# Side-chain substitutions in a minibinder against a GNAT family N-acetyltransferase

The starting design is a 63-residue minibinder with three helices and a short, phenylalanine-rich tail, modelled against a GNAT family N-acetyltransferase from Lactobacillales.

Starting design: MSEFEEVFKAFKKGFNEKDVDKFVELVEEFKENGEKDEEKRKELLKYQRLILKLLRKMFNFFF

Target: MIKKLDEINSNQLQYIYTIWLTSNIETHFYINPVFWNSMEIVVKEEFLKANIFIFEHNGEIEGFIGLQDNYIAGLFVKKEKRNYGIGKLLLNEVKKTKNNLMLSVYQKNKKAISFYENEGFKIIEEQLDENTNELEYKMIWNHNI

This is the structural model for those sequences.
């Protein structure tokens, strides 16, 4: 079941933070996990500012999507629950109330680009991020396209 | 130029284990000293926010 969190309580905040934390530690196992732990305060700040939608199953949060207006700030699914369509379900829920959705992604992140293209997003802008020397894409989904 | 700023500039050129370990050392030194230095606290938070923005683009928190 998907629901929007109007006011995030401390248990919910800890749950979504734990999903963020374990996802990054597992995906980026070559990075010292203390680094990910050190980011807790600022990550939780961002979650409190965002519009959060969660996917719940059997009383447990299994994934969430965070929005800032029409901008997708993050989409996370527990490792053991990936590939069951939870990411697609979360996106479809936010699409119901929006005329468009946007995100930024570096070109080298082919998995994220492929996922969003399959979900109806298109690349509309390409720009060199001069600070990182990385090619950055802006992707958009429009309700009527 | 602060040590946090130097590590952040290195992260922009490439996110690697050596620069991560240096950042972790700086955070641990801040915590171990137990100082409530408002300027250092604000500086740490500033760079943690900047690093988080970089991570969103670089690693794309999508699964």
């Amino acid at each position: 079941m998907i629901k929007k969190l109007d006011e995030i309580n401390s248990n919910q905040l800890q749950y979504i933070y734990t999903i963020w934390l374990t996802s990054n530690i597992e995906t980026h196992f070559y990075i010292n996990p203390v680094f990910w732990n050190s980011m807790e305060i600022v990550v939780k700040e961002e979650f409190l500012k965002a519009n959060i939608f969660i996917f719940e199953h059997n009383g447990e949060i299994e994934g969430f999507i965070g929005l800032q207006d029409n901008y997708i700030a993050g989409l996370f699914v527990k490792k053991e629950k990936r590939n069951y369509g939870i990411g697609k379900l979360l996106l479809n829920e936010v699409k119901k109330t929006k005329n468009n959705l946007m995100l930024s992604v570096y070109q080298k992140n082919k998995k994220a680009i492929s996922f969003y293209e399959n979900e109806g997003f298109k690349i509309i802008e390409e720009q060199l991020d001069e600070n990182t020397n990385e090619l950055e894409y802006k992707m958009i989904w429009n309700h009527n396209i | 130029m602060s040590e946090f700023e130097e590590v952040f500039k290195a992260f922009k050129k490439g996110f690697n284990e050596k620069d991560v370990d240096k950042f972790v050392e700086l955070v641990e030194e801040f915590k171990e000293n137990g100082e409530k230095d408002e300027e250092k606290r604000k500086e740490l938070l500033k760079y943690q926010r900047l690093i988080l923005k970089l991570l969103r683009k670089m690693f794309n928190f999508f699964f």

Binder residues F11, F15, V20, F23, V24, I51 and L55 surround target F35. Helix 3 also runs along target M39 and V42 and forms salt bridges with target E45, E46, D129 and E136, while the tail reaches the target strand carrying L75 and F76.

All structures and outcomes here are computed predictions, not laboratory measurements. Each variant is made from, and compared with, the best design so far, called the working design. Substitutions always refer to the binder.

## 1. E17Y, V24W and L54H

In helix 2, E17 rests on target Y30 and V24 on target V34 and F35. L54, in helix 3, grazes target Y106 and T132. In this variant, the predicted interaction is greatly weakened.

Y17 finds no stable partner, W24 trades target F35 for S38, and H54 hydrogen-bonds to target Y106. Binder D21 loses its hydrogen bond to target N32. Tryptophan may be too bulky here, although its effect is not isolated.

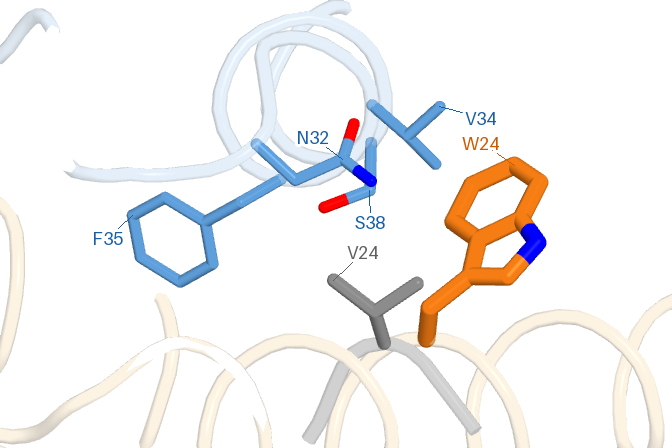
V24W beside target N32, V34, F35 and S38, with the old side chain gray, the new one orange and target residues blue. Dashes in these pictures mark polar contacts in a single prediction; the description keeps to bonds found in a majority of the models.

## 2. Q48A, F61G and F62E

Q48, in helix 3, hydrogen-bonds to the target S38 backbone and touches target M39 and V42. In the tail, F61 skims target G74 to F76, and F62 pairs backbones with target L75. The variant is predicted to be a worse binder.

A48 retains only target V42. E62 gains a salt bridge to target R82 and hydrogen bonds to target T27 and V77. These polar gains apparently cannot offset removing two aromatic rings and the glutamine's hydrogen bond.

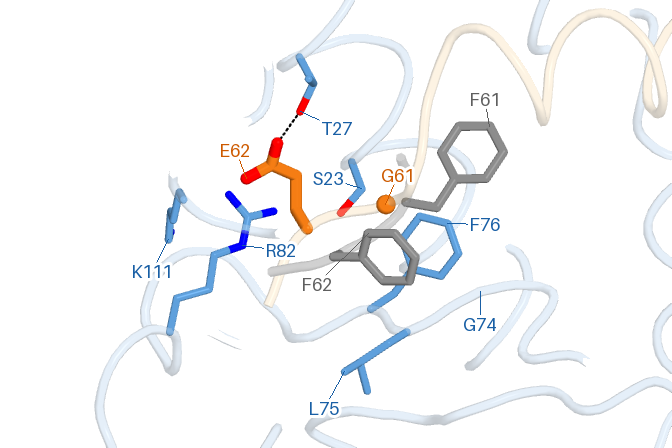
F62E and F61G with target S23, T27, G74, L75, F76, R82 and K111.

## 3. Q48I and F63L

Q48 bonds to the target S38 backbone, and the terminal F63 lies against target F76. Put simply, the modelled binder holds less tightly after these substitutions.

I48 still touches target M39 and V42, but its side chain cannot hydrogen-bond, and L63 hardly reaches target F76. Either loss could account for the decline.

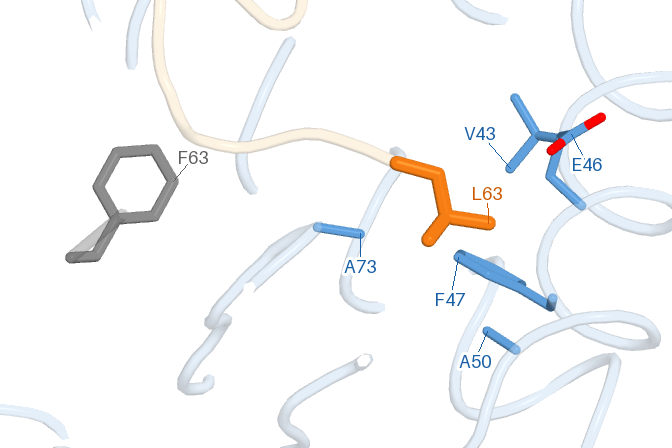
F63L with target V43, E46, F47, A50 and A73, the old binder overlaid on the new pose.

## 4. F59W

F59, at the end of helix 3, nestles against target H28, I31 and W36. The variant is expected to bind less strongly than the working design.

W59 keeps the same partners, and binder M58 and N60 gain backbone hydrogen bonds to target N109 and L75, respectively. The contacts do not explain the result, though the larger ring may fit less comfortably.

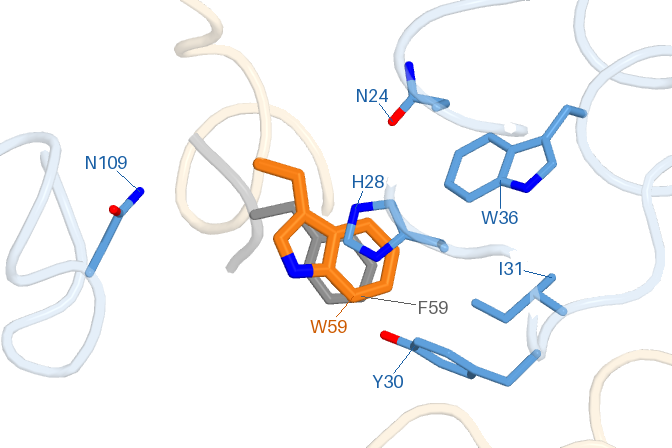
F59W among target N24, H28, Y30, I31, W36 and N109.

## 5. I51F

I51, in helix 3, contacts target F35 and M39. Checked in silico, the substitution looks like a large downgrade.

The binder can no longer be placed reliably, so new contacts cannot be assigned. A rigid aromatic ring plausibly overfills the space that isoleucine occupies.

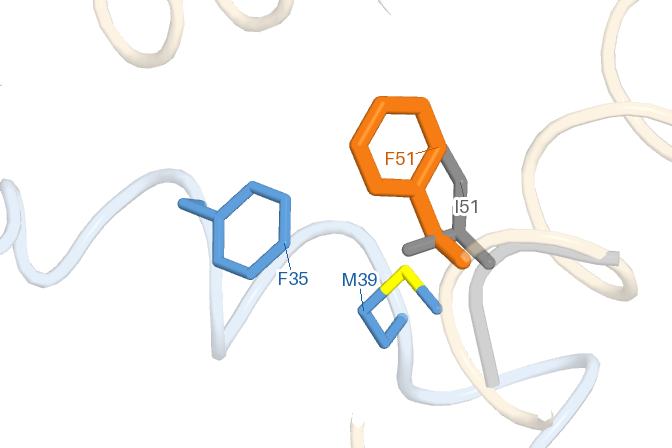
I51F beside target F35 and M39.

## 6. F11W, K12I and N60G

In helix 1, F11 touches target F35 and K12 touches target N131 and T132. N60, in the tail, meets target A112. The computed interaction is much weaker in this variant.

Neither W11 nor I12 keeps a consistent contact, and binder F15 loses target F35, although G60 pairs backbones with target L75. Disturbed packing around helix 1 is a possible cause, but no single substitution can be blamed.

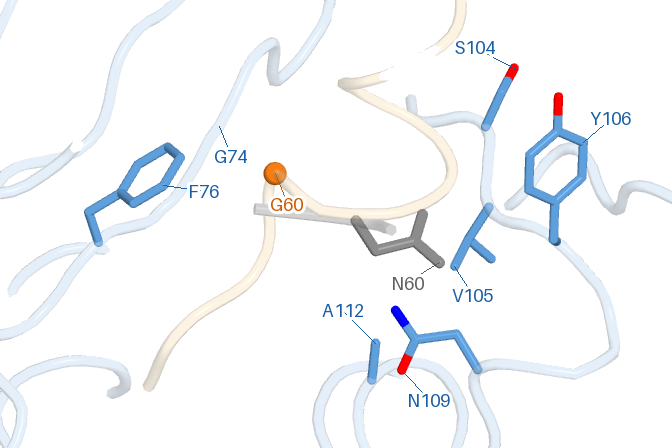
N60G with target G74, F76, S104, V105, Y106, N109 and A112.

## 7. M58I and N60G

M58, late in helix 3, lies on target Y106, and N60 on target A112. The variant is predicted to be a better binder and becomes the working design.

I58 keeps target Y106, while G60 only brushes target V105 and N109, so added contact does not explain the gain. Glycine may ease the turn into the tail, or isoleucine may offer a less mobile surface than methionine.

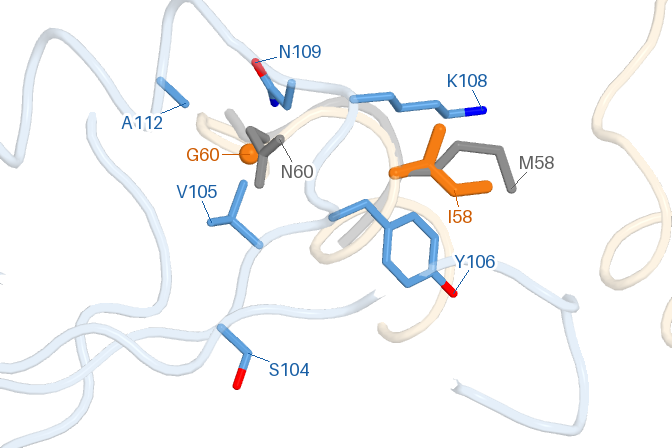
N60G and M58I with target S104, V105, Y106, K108, N109 and A112.

## 8. F59N

In the new working design, F59 contacts target H28, and its backbone hydrogen-bonds to target N109. In short, F59N makes the modelled binder hold far less tightly.

N59 hydrogen-bonds to target N24 and H28, but such bonds may barely repay the cost of shedding water. Together with F59W, this suggests that the site prefers a nonpolar group of phenylalanine's size.

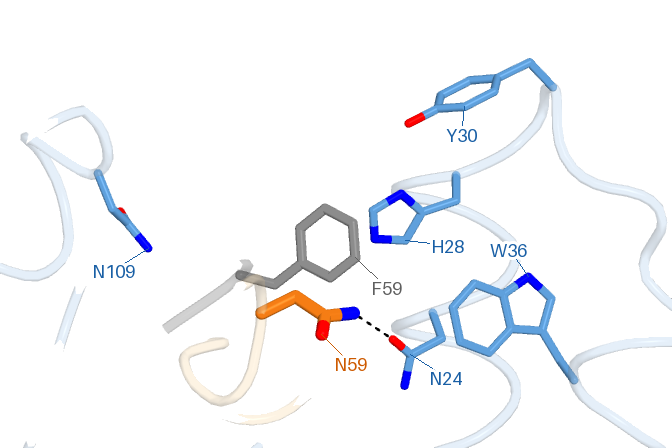
F59N among target N24, H28, Y30, W36 and N109.

## 9. K12L

K12, in helix 1, now touches only target N131. The variant is expected to bind more strongly than the working design, and K12L is carried forward.

L12 covers target N131 and T132. Binder F62 gains target K111 and F115, and binder F63 gains target S23, while binder F11 loses target F35. Leucine probably lies against the target loop without the cost of partly burying a charge. The earlier K12I came with other changes, so it is not a clean comparison.

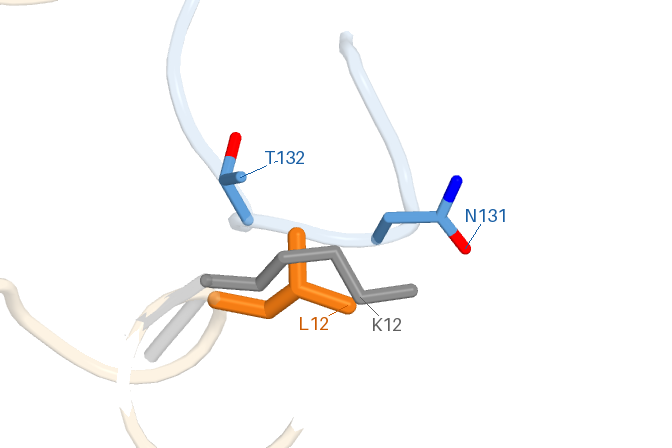
K12L beside target N131 and T132.

## 10. R56T

R56, in helix 3, leans on target Y71 and A73. In silico, the substitution makes little difference, and it is not retained.

The shorter T56 scarcely reaches target A73, which suggests that the arginine's packing contributes little in this design.

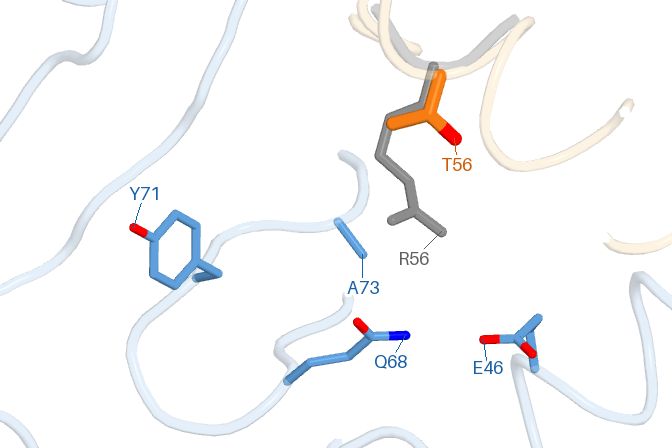
R56T with target E46, Q68, Y71 and A73.

## 11. R49Q and L54M

In helix 3, R49 contacts target V42 and forms a salt bridge with target E45, while L54 sits at the fringe of target Y106 and T132. The predicted interaction is greatly weakened.

No dependable bound arrangement emerges. Losing the positive charge opposite target E45 is a plausible cause, but it cannot be separated from L54M.

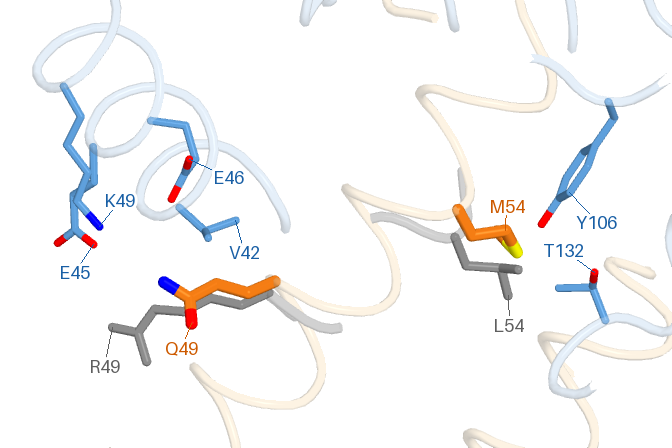
R49Q and L54M with target V42, E45, E46, K49, Y106 and T132.

## 12. D21A and V24D

In helix 2, D21 lightly touches target N32, and V24 rests on target V34 and F35. The prediction is for a far worse binder.

Its position on the target becomes uncertain. Aspartate would bring a charge against a nonpolar patch. Both this variant and the one containing V24W fit a preference for a compact hydrophobic residue, though neither isolates it.

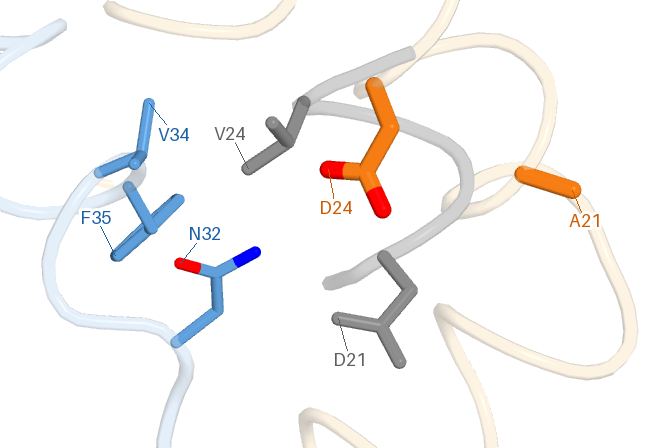
V24D and D21A with target N32, V34 and F35, the variant overlaid on the earlier design's pose.

## 13. F23Y and Q48M

F23, in helix 2, contacts target F35, while Q48 bonds to the target S38 backbone and touches target M39 and V42. Put simply, the pair makes the modelled binder hold much less tightly.

Y23 adds a hydrogen bond to target S38, whereas M48 keeps its packing but loses the backbone bond. Binder K57, F61 and F62 also lose some packing. Every variant lacking Q48 so far fares worse, suggesting that its bond matters, although each carries other substitutions.

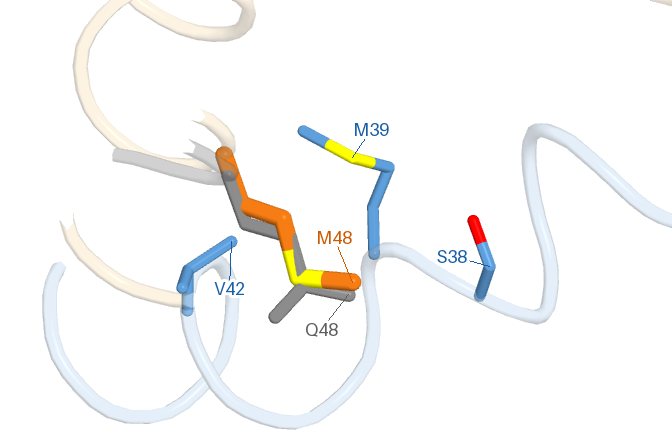
Q48M beside target S38, M39 and V42.

## 14. L54K

L54 makes only marginal contact with target Y106 and T132. The variant is expected to bind far less strongly than the working design.

K54 forms a salt bridge with target D129, while binder K57 loses its own bridge to that residue, so one ion pair merely replaces another. Leucine may also support the local packing, which would fit the declines in the variants containing L54H and L54M.

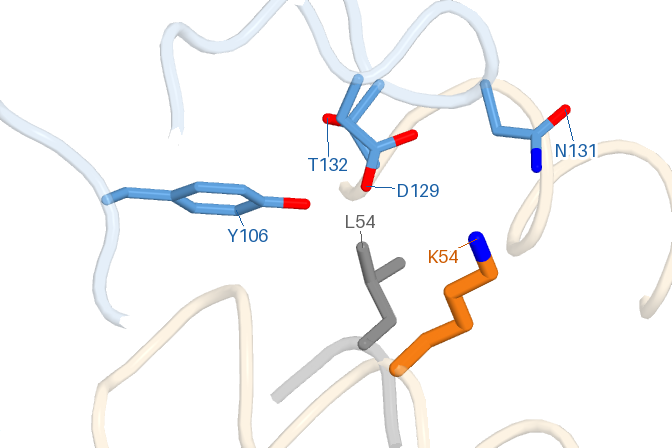
L54K with target Y106, D129, N131 and T132.

## 15. E17A, V20A and F62I

E17 touches target Y30, V20 meets target I31 and F35, and F62 sits among target L75, K111, A112 and F115. Checked in silico, the combination looks like an upgrade, and all three substitutions enter the working design.

A17 barely reaches the target, A20 keeps both partners, and I62 exchanges target K111 for Y116. Binder F11, F15 and V27 gain target F35, W36 and S38, respectively, while binder I51 loses target F35. Smaller side chains may let the binder settle closer, but their individual contributions are unresolved.

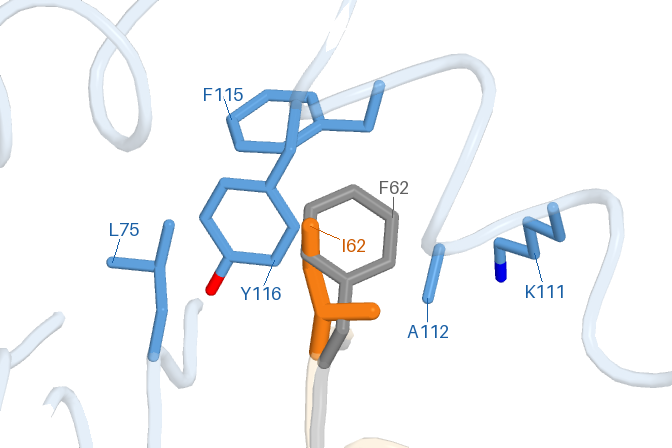
F62I among target L75, K111, A112, F115 and Y116.

## 16. L12A

L12 spans target N131 and T132. In the L12A variant, the computed interaction is weakened.

A12 reaches only target T132, although binder I51 regains target F35. The benefit of K12L therefore seems to involve leucine's reach, beyond simply removing a charge.

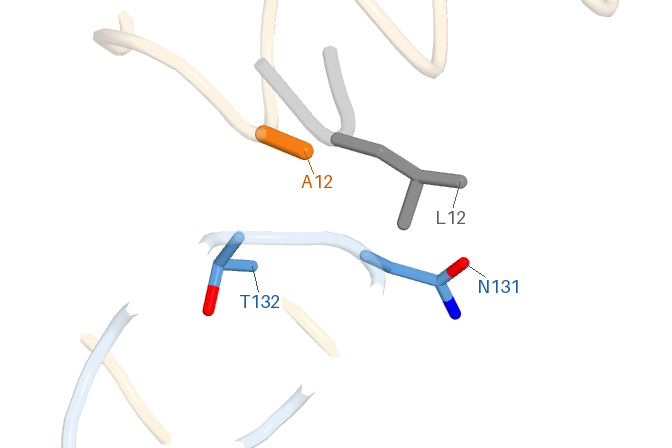
L12A beside target N131 and T132.

## 17. I62L

I62 occupies the pocket formed by target L75, A112, F115 and Y116. The change is predicted to be roughly neutral, and isoleucine stays.

L62 loses target Y116 but keeps the other partners. The pocket appears to accept either branching pattern in an aliphatic side chain of this size.

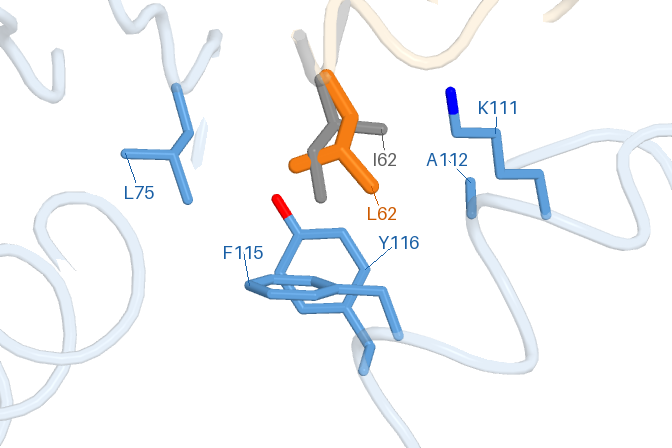
I62L among target L75, K111, A112, F115 and Y116.

## 18. L52K

L52, in helix 3, lies against target V42, V43 and E46. In short, L52K makes the modelled binder hold far less tightly.

The prediction yields no trustworthy placement. Despite the nearby target E46, burying lysine's charge against two valines is probably too costly.

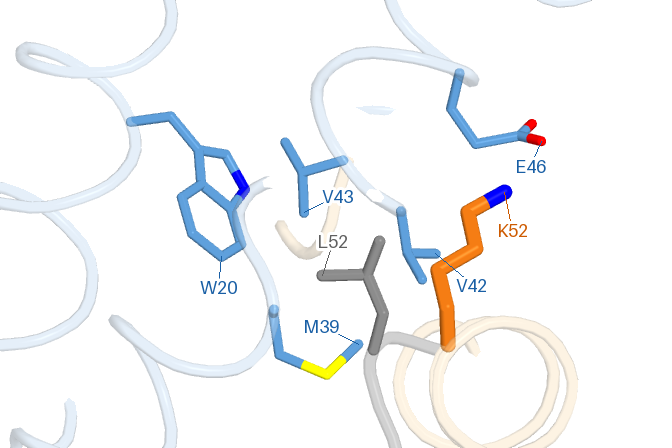
L52K with target W20, M39, V42, V43 and E46.

## The final design and what the target favors

The best design overall is variant 15, which carries K12L, E17A, V20A, M58I, N60G and F62I. It is predicted to bind far better than the starting design, and its interface is modelled with confidence.

Final design: MSEFEEVFKAFLKGFNAKDADKFVELVEEFKENGEKDEEKRKELLKYQRLILKLLRKIFGFIF

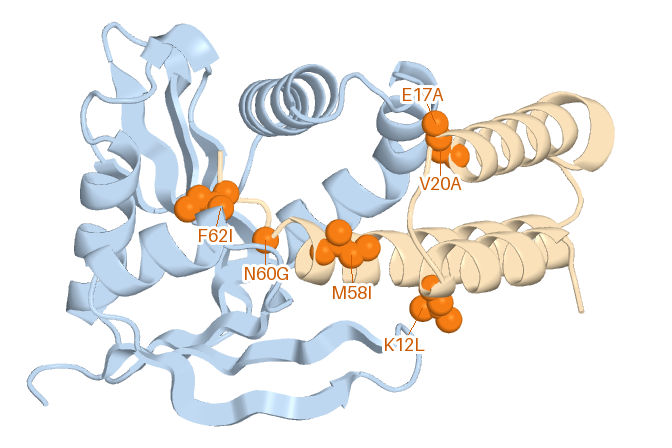
The whole final complex, with the target pale blue, the binder pale orange and side chains that differ from the start as orange spheres.

The predictions favor a closely fitted nonpolar surface around target I31, F35 and W36, supplied by binder F11, F15, A20, F23, V24 and L55. Binder I51 and L52 extend it across target M39, V42 and V43. Polar contacts border this surface: binder Q48 bonds to the target S38 backbone, binder R49 pairs with target E45, and binder K57 with target D129 and E136. None of these three is tested alone.

Elsewhere on the binder, the predictions favor leucine at positions 12 and 54 and phenylalanine at 59. Isoleucine at 58 with glycine at 60 is favored as a pair, and alanines at 17 and 20 with isoleucine at 62 as a group. Leucine serves about as well at 62, and position 56 tolerates threonine. The tail's F61 and F63 rest their rings on target F76 while their backbones bond to its strand.

The predictions disfavor larger aromatics at binder positions 51 and 59, lysine at 52 or 54, asparagine at 59 and alanine at 12. Less certainly, they disfavor bulk or charge at 24 and replacing Q48. Added hydrogen bonds and salt bridges repeatedly accompany weaker predicted binding, so they appear to be a poor trade for well-fitted nonpolar packing on this target.